# A minibinder against a DUF5651 domain-containing protein

The target is a DUF5651 domain-containing protein from Gammaproteobacteria, and the sequence shown may be just one domain of it. The binding site runs along a helix and across neighbouring strands and loops.

Target sequence: MKKFFRKEDKGVQSKSLRSIEPKNINDLFLWHLEDLGYFKQSCYSTVLRHLKHEIDLNKQGVKLTTEQKKELGINARLAITTDLVDVLSDKGITLSDPKSALKRVYYRATFEANRLESLQKIMDAGFFEVIYRSSGDERDCPWCEANNGNRFPVSEEANEAIKTNCTCAWNRGFFGPVVKVKK

Starting binder, 71 residues: GPLEKEVNKLYKKLLEQIKKHPALYNIVKAFKPNYYRMAQKVKGDKQVDADFFKGEIKLLKEISEQAKENL

In silico complex, binder last:
Amino acid sequence: MKKFFRKEDKGVQSKSLRSIEPKNINDLFLWHLEDLGYFKQSCYSTVLRHLKHEIDLNKQGVKLTTEQKKELGINARLAITTDLVDVLSDKGITLSDPKSALKRVYYRATFEANRLESLQKIMDAGFFEVIYRSSGDERDCPWCEANNGNRFPVSEEANEAIKTNCTCAWNRGFFGPVVKVKK
Amino acid sequence: GPLEKEVNKLYKKLLEQIKKHPALYNIVKAFKPNYYRMAQKVKGDKQVDADFFKGEIKLLKEISEQAKENL
């Protein structure tokens, strides 16, 4: 990848940059709950309480027996509760590791929150471009590998590119500023 | 944890590296490690992923290299 600076209007950012949103973690959790589809919509409030550490779906309820896990296709080595199974959608119940569904929602939302805050900080510091960096290991999806080191304008579009294209379990990437200052 | 300590060490080192460059110093302060913000977003969060800290380490190293290019 070749680094390049945009020589476009450095003192003016697009109107979309003034509305980099959201900062509310609840909104991010809900978006990823809908996007992944592993949980019943009627149970989103319960799952949200788990994600916020108010309850623990991994411990509350009755643990499934080995036979119950076998019947559901769940990895028999996992401690899975009835409370967790009860909130799984038709898609979620097909998982061999339903606890991973909770983990995916949590980390997708919290890593996205970090990236959105980085975009805001870079914009507030007066920069107009960011560099995307992926985790740089075997977990990178093709999009992450191809875009490692690519530049984006400081905008919600940079975040939306990740949300639209990344197929990782959760995107571990970050935005860094393109730093240029006069001495 | 040890990764968090490394992030904090790298951040402090970066600030020392650039402390006599007012423009760089003000910009780098915006990138203070984000782990406190993660905890603030989810009250009582004790599950900060190691990959988050690894990302912060890479970010700080990248900023350091770009700072050197501007010195």

All structures and binding outcomes here are predicted, not measured. The binder meets the site with its helices 2 and 3. Each step mutates the parent, meaning the best binder so far.

## Along helices 2 and 3

Step 1 makes Asn34Gln in helix 2, and the variant is predicted to bind far more tightly. Asn34 only grazes target Glu117 and Lys121. Glutamine, one methylene longer, rests against Glu117 and hydrogen-bonds to target Asn114, Ser118 and Lys121, including the Asn114 backbone. The binder also shifts, bringing its Ala23 and Leu24 onto target Phe127. The extra reach probably seats the helix better, and this variant becomes the parent.

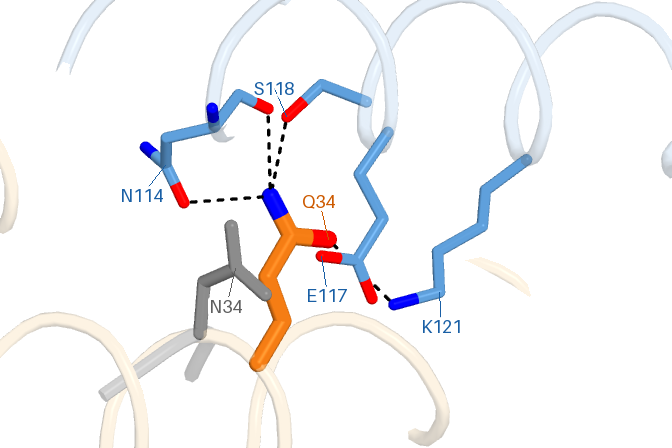
Asn34Gln with target Asn114, Glu117, Ser118 and Lys121, showing the old side chain in gray, the new in orange and target residues in blue. In every panel, a dashed line is a polar contact in that particular model; the description keeps to bonds found in a majority of the models.

Step 2, Glu65Gln in helix 3, is predicted to bind more weakly. Neither side chain makes a lasting target contact. Binder Ile27 loses touch with target Pro177, but the contacts do not explain why removing this charge matters.

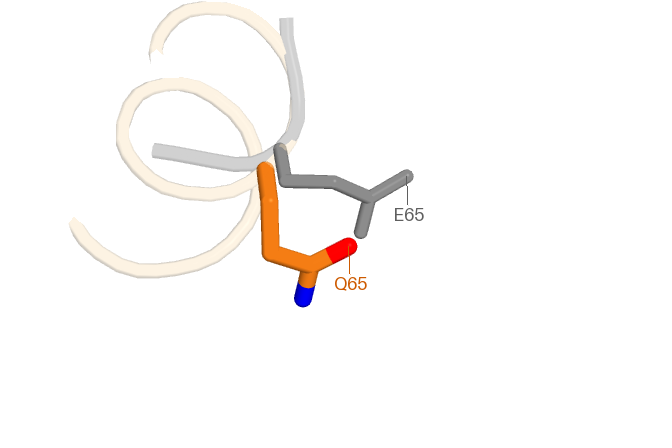
Glu65Gln, with no target residue near enough to draw.

With Ala23Tyr + Met38His, both in helix 2, step 3 is far less likely to bind, by the model. Met38 lies against target Thr110, Phe111 and Asn114, whereas His38 meets Tyr106 in a shifted pose. Binder position 23 moves from target Phe127 to Val181, and binder Leu24 and Ile27 lose hydrophobic contacts. Either new ring could be responsible.

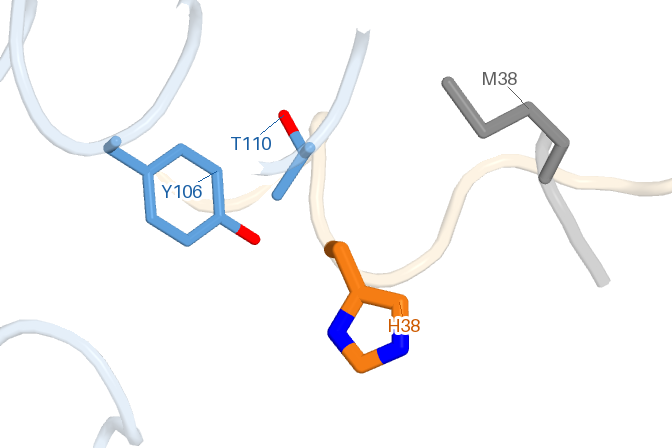
Met38His with target Tyr106 and Thr110, the old binder overlaid on the new pose.

Step 4 brings Glu62Ile to helix 3 and leaves predicted binding about the same. Glu62 touches target Ile131 and forms a salt bridge with Arg133, while isoleucine simply leans on Arg133. Packing may compensate for the lost charge pair. The parent keeps Glu62.

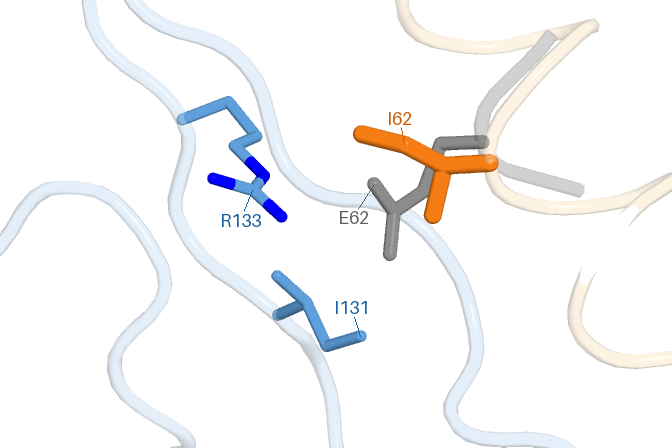
Glu62Ile with target Ile131 and Arg133.

## Binder position 38 and the target helix

In step 5, Met38His + Asp51Ser is predicted to bind far more weakly. The pose shifts, His38 sits against target Ala113, and binder Gln34 loses its hydrogen bonds to target Asn114. In helix 3, Ser51 touches target Phe111, replacing aspartate's salt bridge to Arg139 and contact with Arg172. The two mutations' effects cannot be separated.

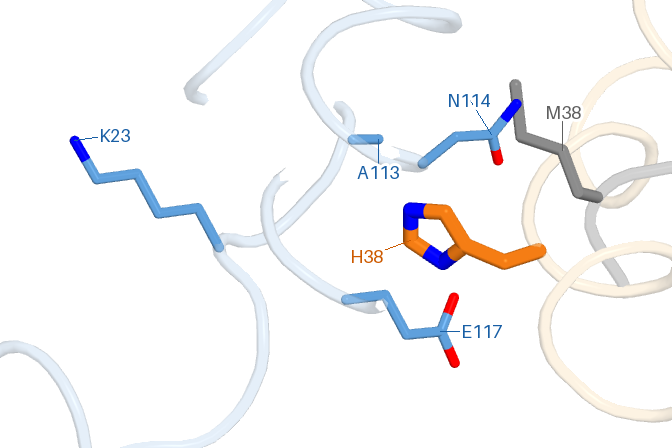
Met38His with target Lys23, Ala113, Asn114 and Glu117, the old binder superimposed on the new pose.

By the model, step 6, Ala23Phe + Met38Tyr, is much less likely to bind. Phe23 meets target Phe127 as alanine does, but Tyr38 trades methionine's partners for target Ile25 and Ala113. The binder moves, and its Leu24 and Ile27 again lose contacts. Added bulk at either position may unseat helix 2.

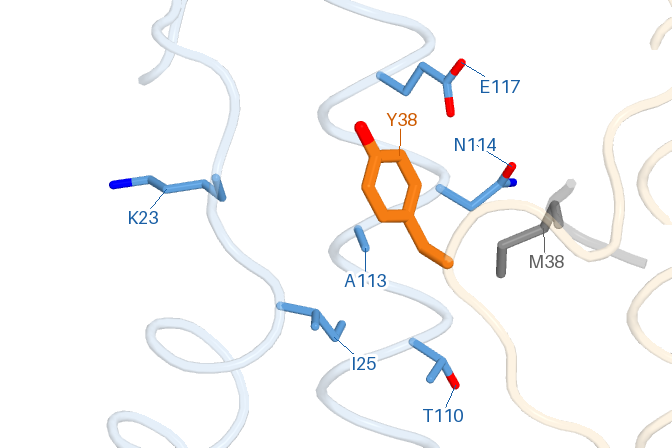
Met38Tyr with target residues including Ile25, Thr110 and Ala113, the old binder overlaid on the new pose.

Step 7 makes Met38Ser alone, and predicted binding is far weaker. The small, polar serine only brushes target Tyr106. Binder Ala23 and Leu24 leave target Phe127, and binder Gln34 loses its bond to the target's Asn114 backbone. This step isolates position 38, suggesting that methionine's long, flexible, nonpolar chain steadies the whole helix. The parent retains Met38.

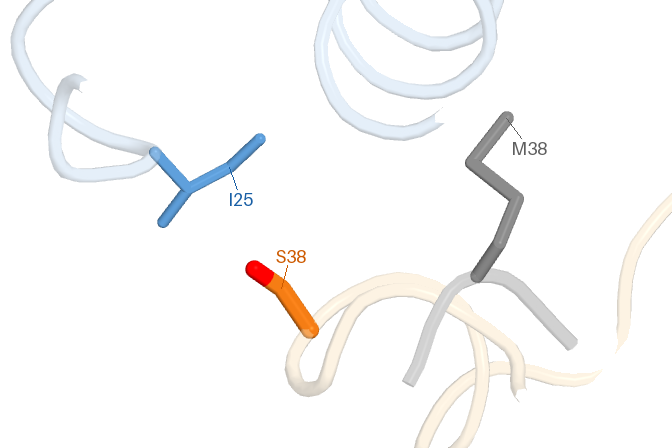
Met38Ser with target Ile25, the old binder superimposed on the new pose.

## The polar patch around target Ser118

Step 8, Gln34Met, is about as likely to bind as the parent, by the model. Methionine gives up glutamine's hydrogen bonds but lies along target Glu117, Ser118 and Lys121. Binder Phe31 loses contact with that lysine, while binder Arg37 is no longer near its like charge. Since methionine and glutamine are similar in length, fit may matter as much as hydrogen bonding. Gln34 stays.

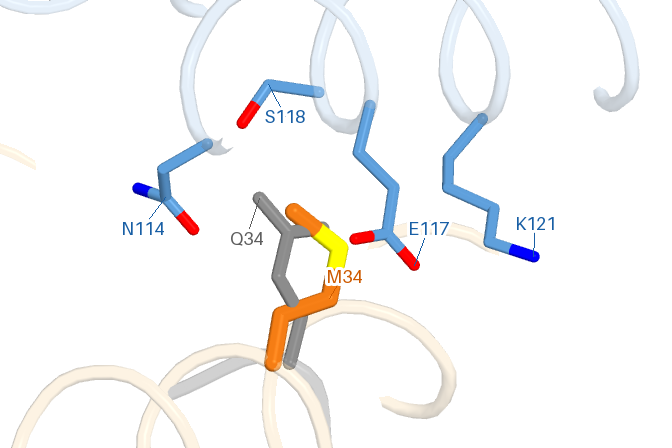
Gln34Met with target Asn114, Glu117, Ser118 and Lys121.

Gln34Arg + Gln66Arg, in step 9, is predicted to bind much more weakly. Arg34 still hydrogen-bonds to target Asn114 and Ser118, but no longer to Lys121 or the Asn114 backbone, and its positive charge may sit poorly near that lysine. In helix 3, Arg66 still touches target Val179 but lacks glutamine's bonds to the Pro177 and Val179 backbone. Either loss could matter.

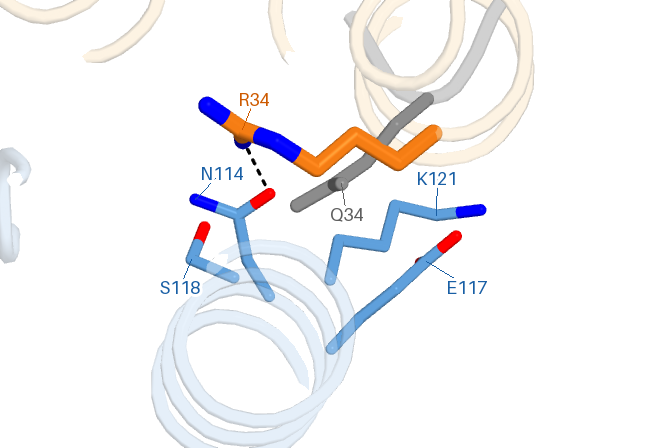
Gln34Arg with target Asn114, Glu117, Ser118 and Lys121.

Step 10 makes Gln34His, which the model finds far less likely to bind. Histidine preserves the bonds to target Asn114 and the contact with Glu117, but loses Ser118 and Lys121. Glutamine and methionine engage both, so the shorter, stiffer histidine probably fails to span the patch.

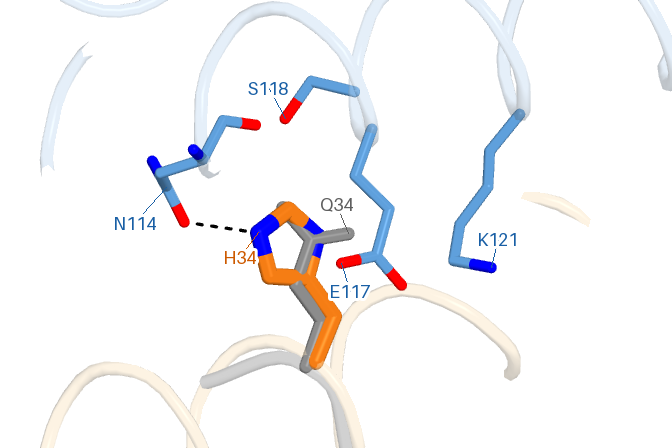
Gln34His with target Asn114, Glu117, Ser118 and Lys121.

## Around target Phe127 and Tyr107

Step 11, Ile27Leu + Asp49Leu, is predicted to bind more tightly. In helix 2, Leu27 keeps isoleucine's contacts with target Ile122, Ala125, Phe127 and Pro177, and adds Lys121. Position 49, in helix 3, has no stable target contact before or after, and binder Val42 moves from target Phe111 to Tyr107. Leucine's branching may fit better at 27, or its helix preference may help at 49, but neither mutation is tested alone. Both join Gln34 in the new parent.

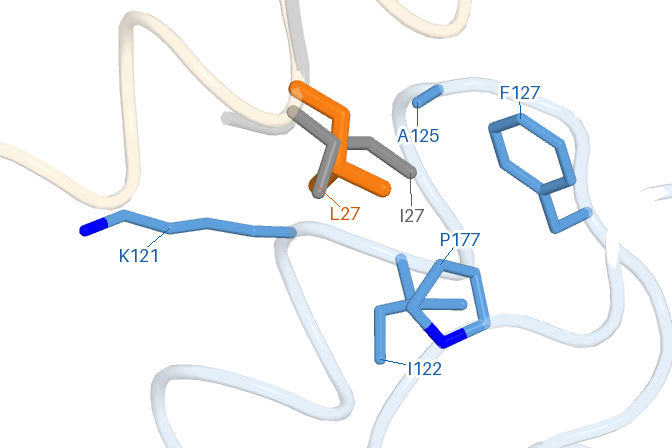
Ile27Leu with target Lys121, Ile122, Ala125, Phe127 and Pro177.

For step 12, Ala23Phe + Asp45Glu, predicted binding hardly changes. Like alanine, Phe23 only skims target Ala125 and Phe127. In the binder's loop, Glu45 keeps aspartate's salt bridge to target Lys103 and adds a hydrogen bond to Tyr107. Binder Val48 loses target Trp170, perhaps offsetting that gain. Neither mutation is kept.

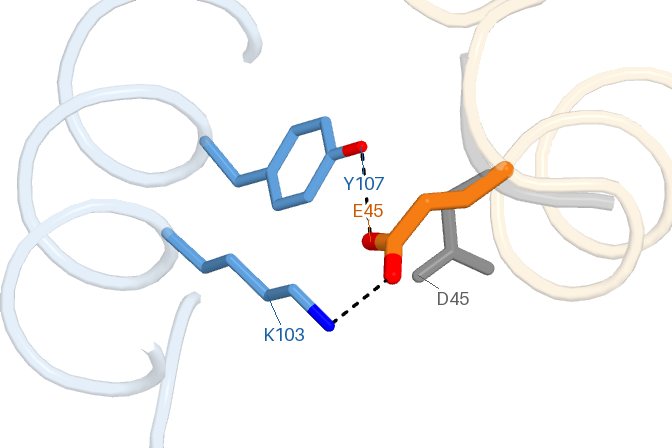
Asp45Glu with target Lys103 and Tyr107.

Step 13 places Leu24His early in helix 2 and is predicted to bind about as tightly as the parent. Histidine touches target Phe127 and Val179 just as leucine does, so its ring seems an adequate substitute, although binder Glu62 and Asn70 lose contacts. Leu24 stays.

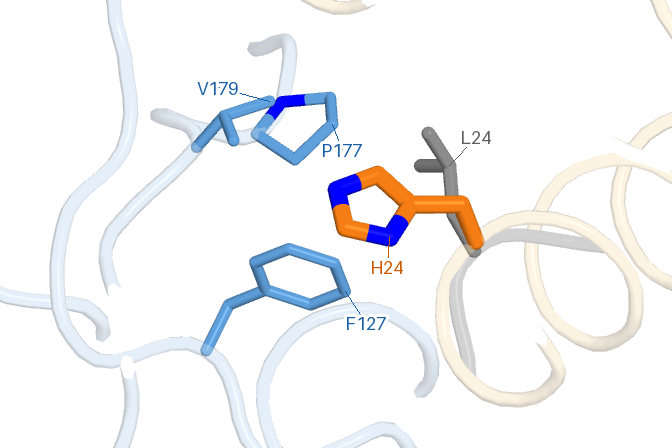
Leu24His with target Phe127, Pro177 and Val179.

Ala23Met, in step 14, leaves the design about as likely to bind, by the model. Methionine reaches target Gly126 and Phe127, going beyond alanine's light touch. The added contact apparently contributes little, and the mutation is not carried forward.

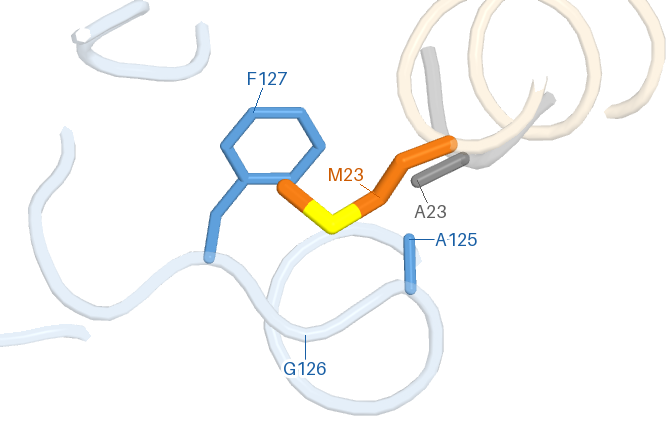
Ala23Met with target Ala125, Gly126 and Phe127.

Step 15 makes Ala23Leu, with essentially no change in predicted binding. Leucine settles against target Phe127, which alanine only grazes. Position 23 may be too peripheral for extra nonpolar surface to help, and the parent keeps alanine.

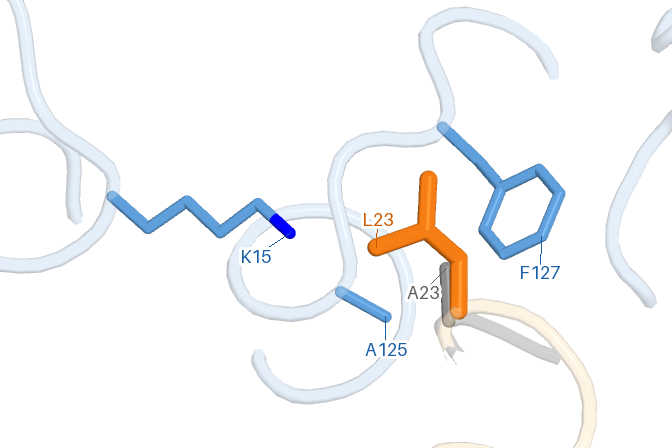
Ala23Leu with target Lys15, Ala125 and Phe127.

## Helix 3 and the target's strands

Step 16, Gly55Gln + Leu59Met, is predicted to bind about as tightly as the parent. Gly55 scarcely reaches target Phe174, whereas glutamine rests on it and hydrogen-bonds to the backbone of target Ser134 and Arg172. Met59 keeps leucine's contact with Phe174. Binder Lys58 gains contacts while binder Asp45 and Asp51 lose some, so the changes may cancel. The parent is unchanged.

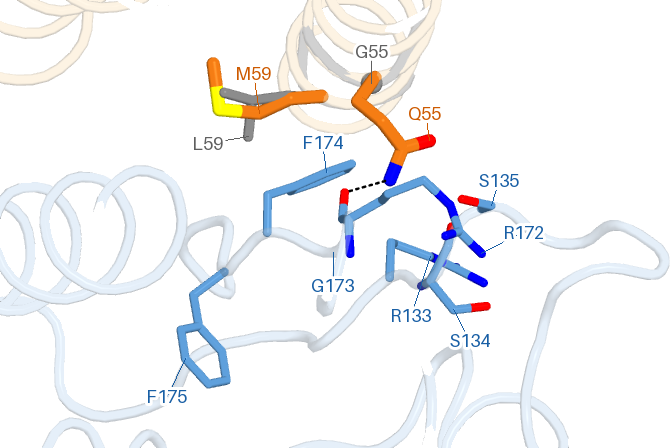
Gly55Gln + Leu59Met with target residues including Arg133, Ser134, Arg172 and Phe174.

## The whole interface

The best design overall is the step 11 variant, carrying Ile27Leu + Asn34Gln + Asp49Leu. It is predicted to bind far more tightly than the starting binder, and its interface is modelled with confidence.

Final binder: GPLEKEVNKLYKKLLEQIKKHPALYNLVKAFKPQYYRMAQKVKGDKQVLADFFKGEIKLLKEISEQAKENL

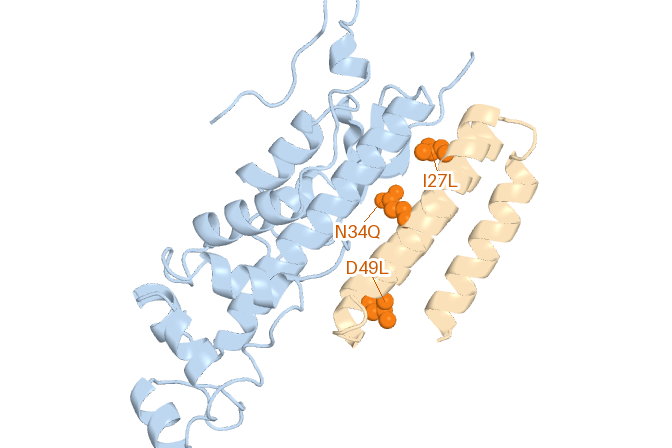
The final complex, with the target in pale blue, the binder in pale orange and side chains that differ from the start as orange spheres.

The predictions favor a binder whose helix 2 is held by positions 34 and 38. Position 34 suits a flexible, uncharged side chain that reaches target Ser118 and Lys121, either glutamine or methionine. Position 38 suits methionine, lying against target Thr110, Phe111 and Asn114. Leucine at 27, on the hydrophobic patch around target Ile122, is favored together with Leu49. In helix 3, the best design retains Asp51 for its salt bridge and Gln66 for its backbone hydrogen bonds, though neither is tested alone.

The predictions disfavor asparagine or histidine at binder position 34, serine at 38 and glutamine at 65. Rings at 38 and arginines at 34 and 66 also fare poorly, but appear only in paired mutations. Extra contacts from binder positions 23, 45 and 55 bring no predicted gain in the variants tried.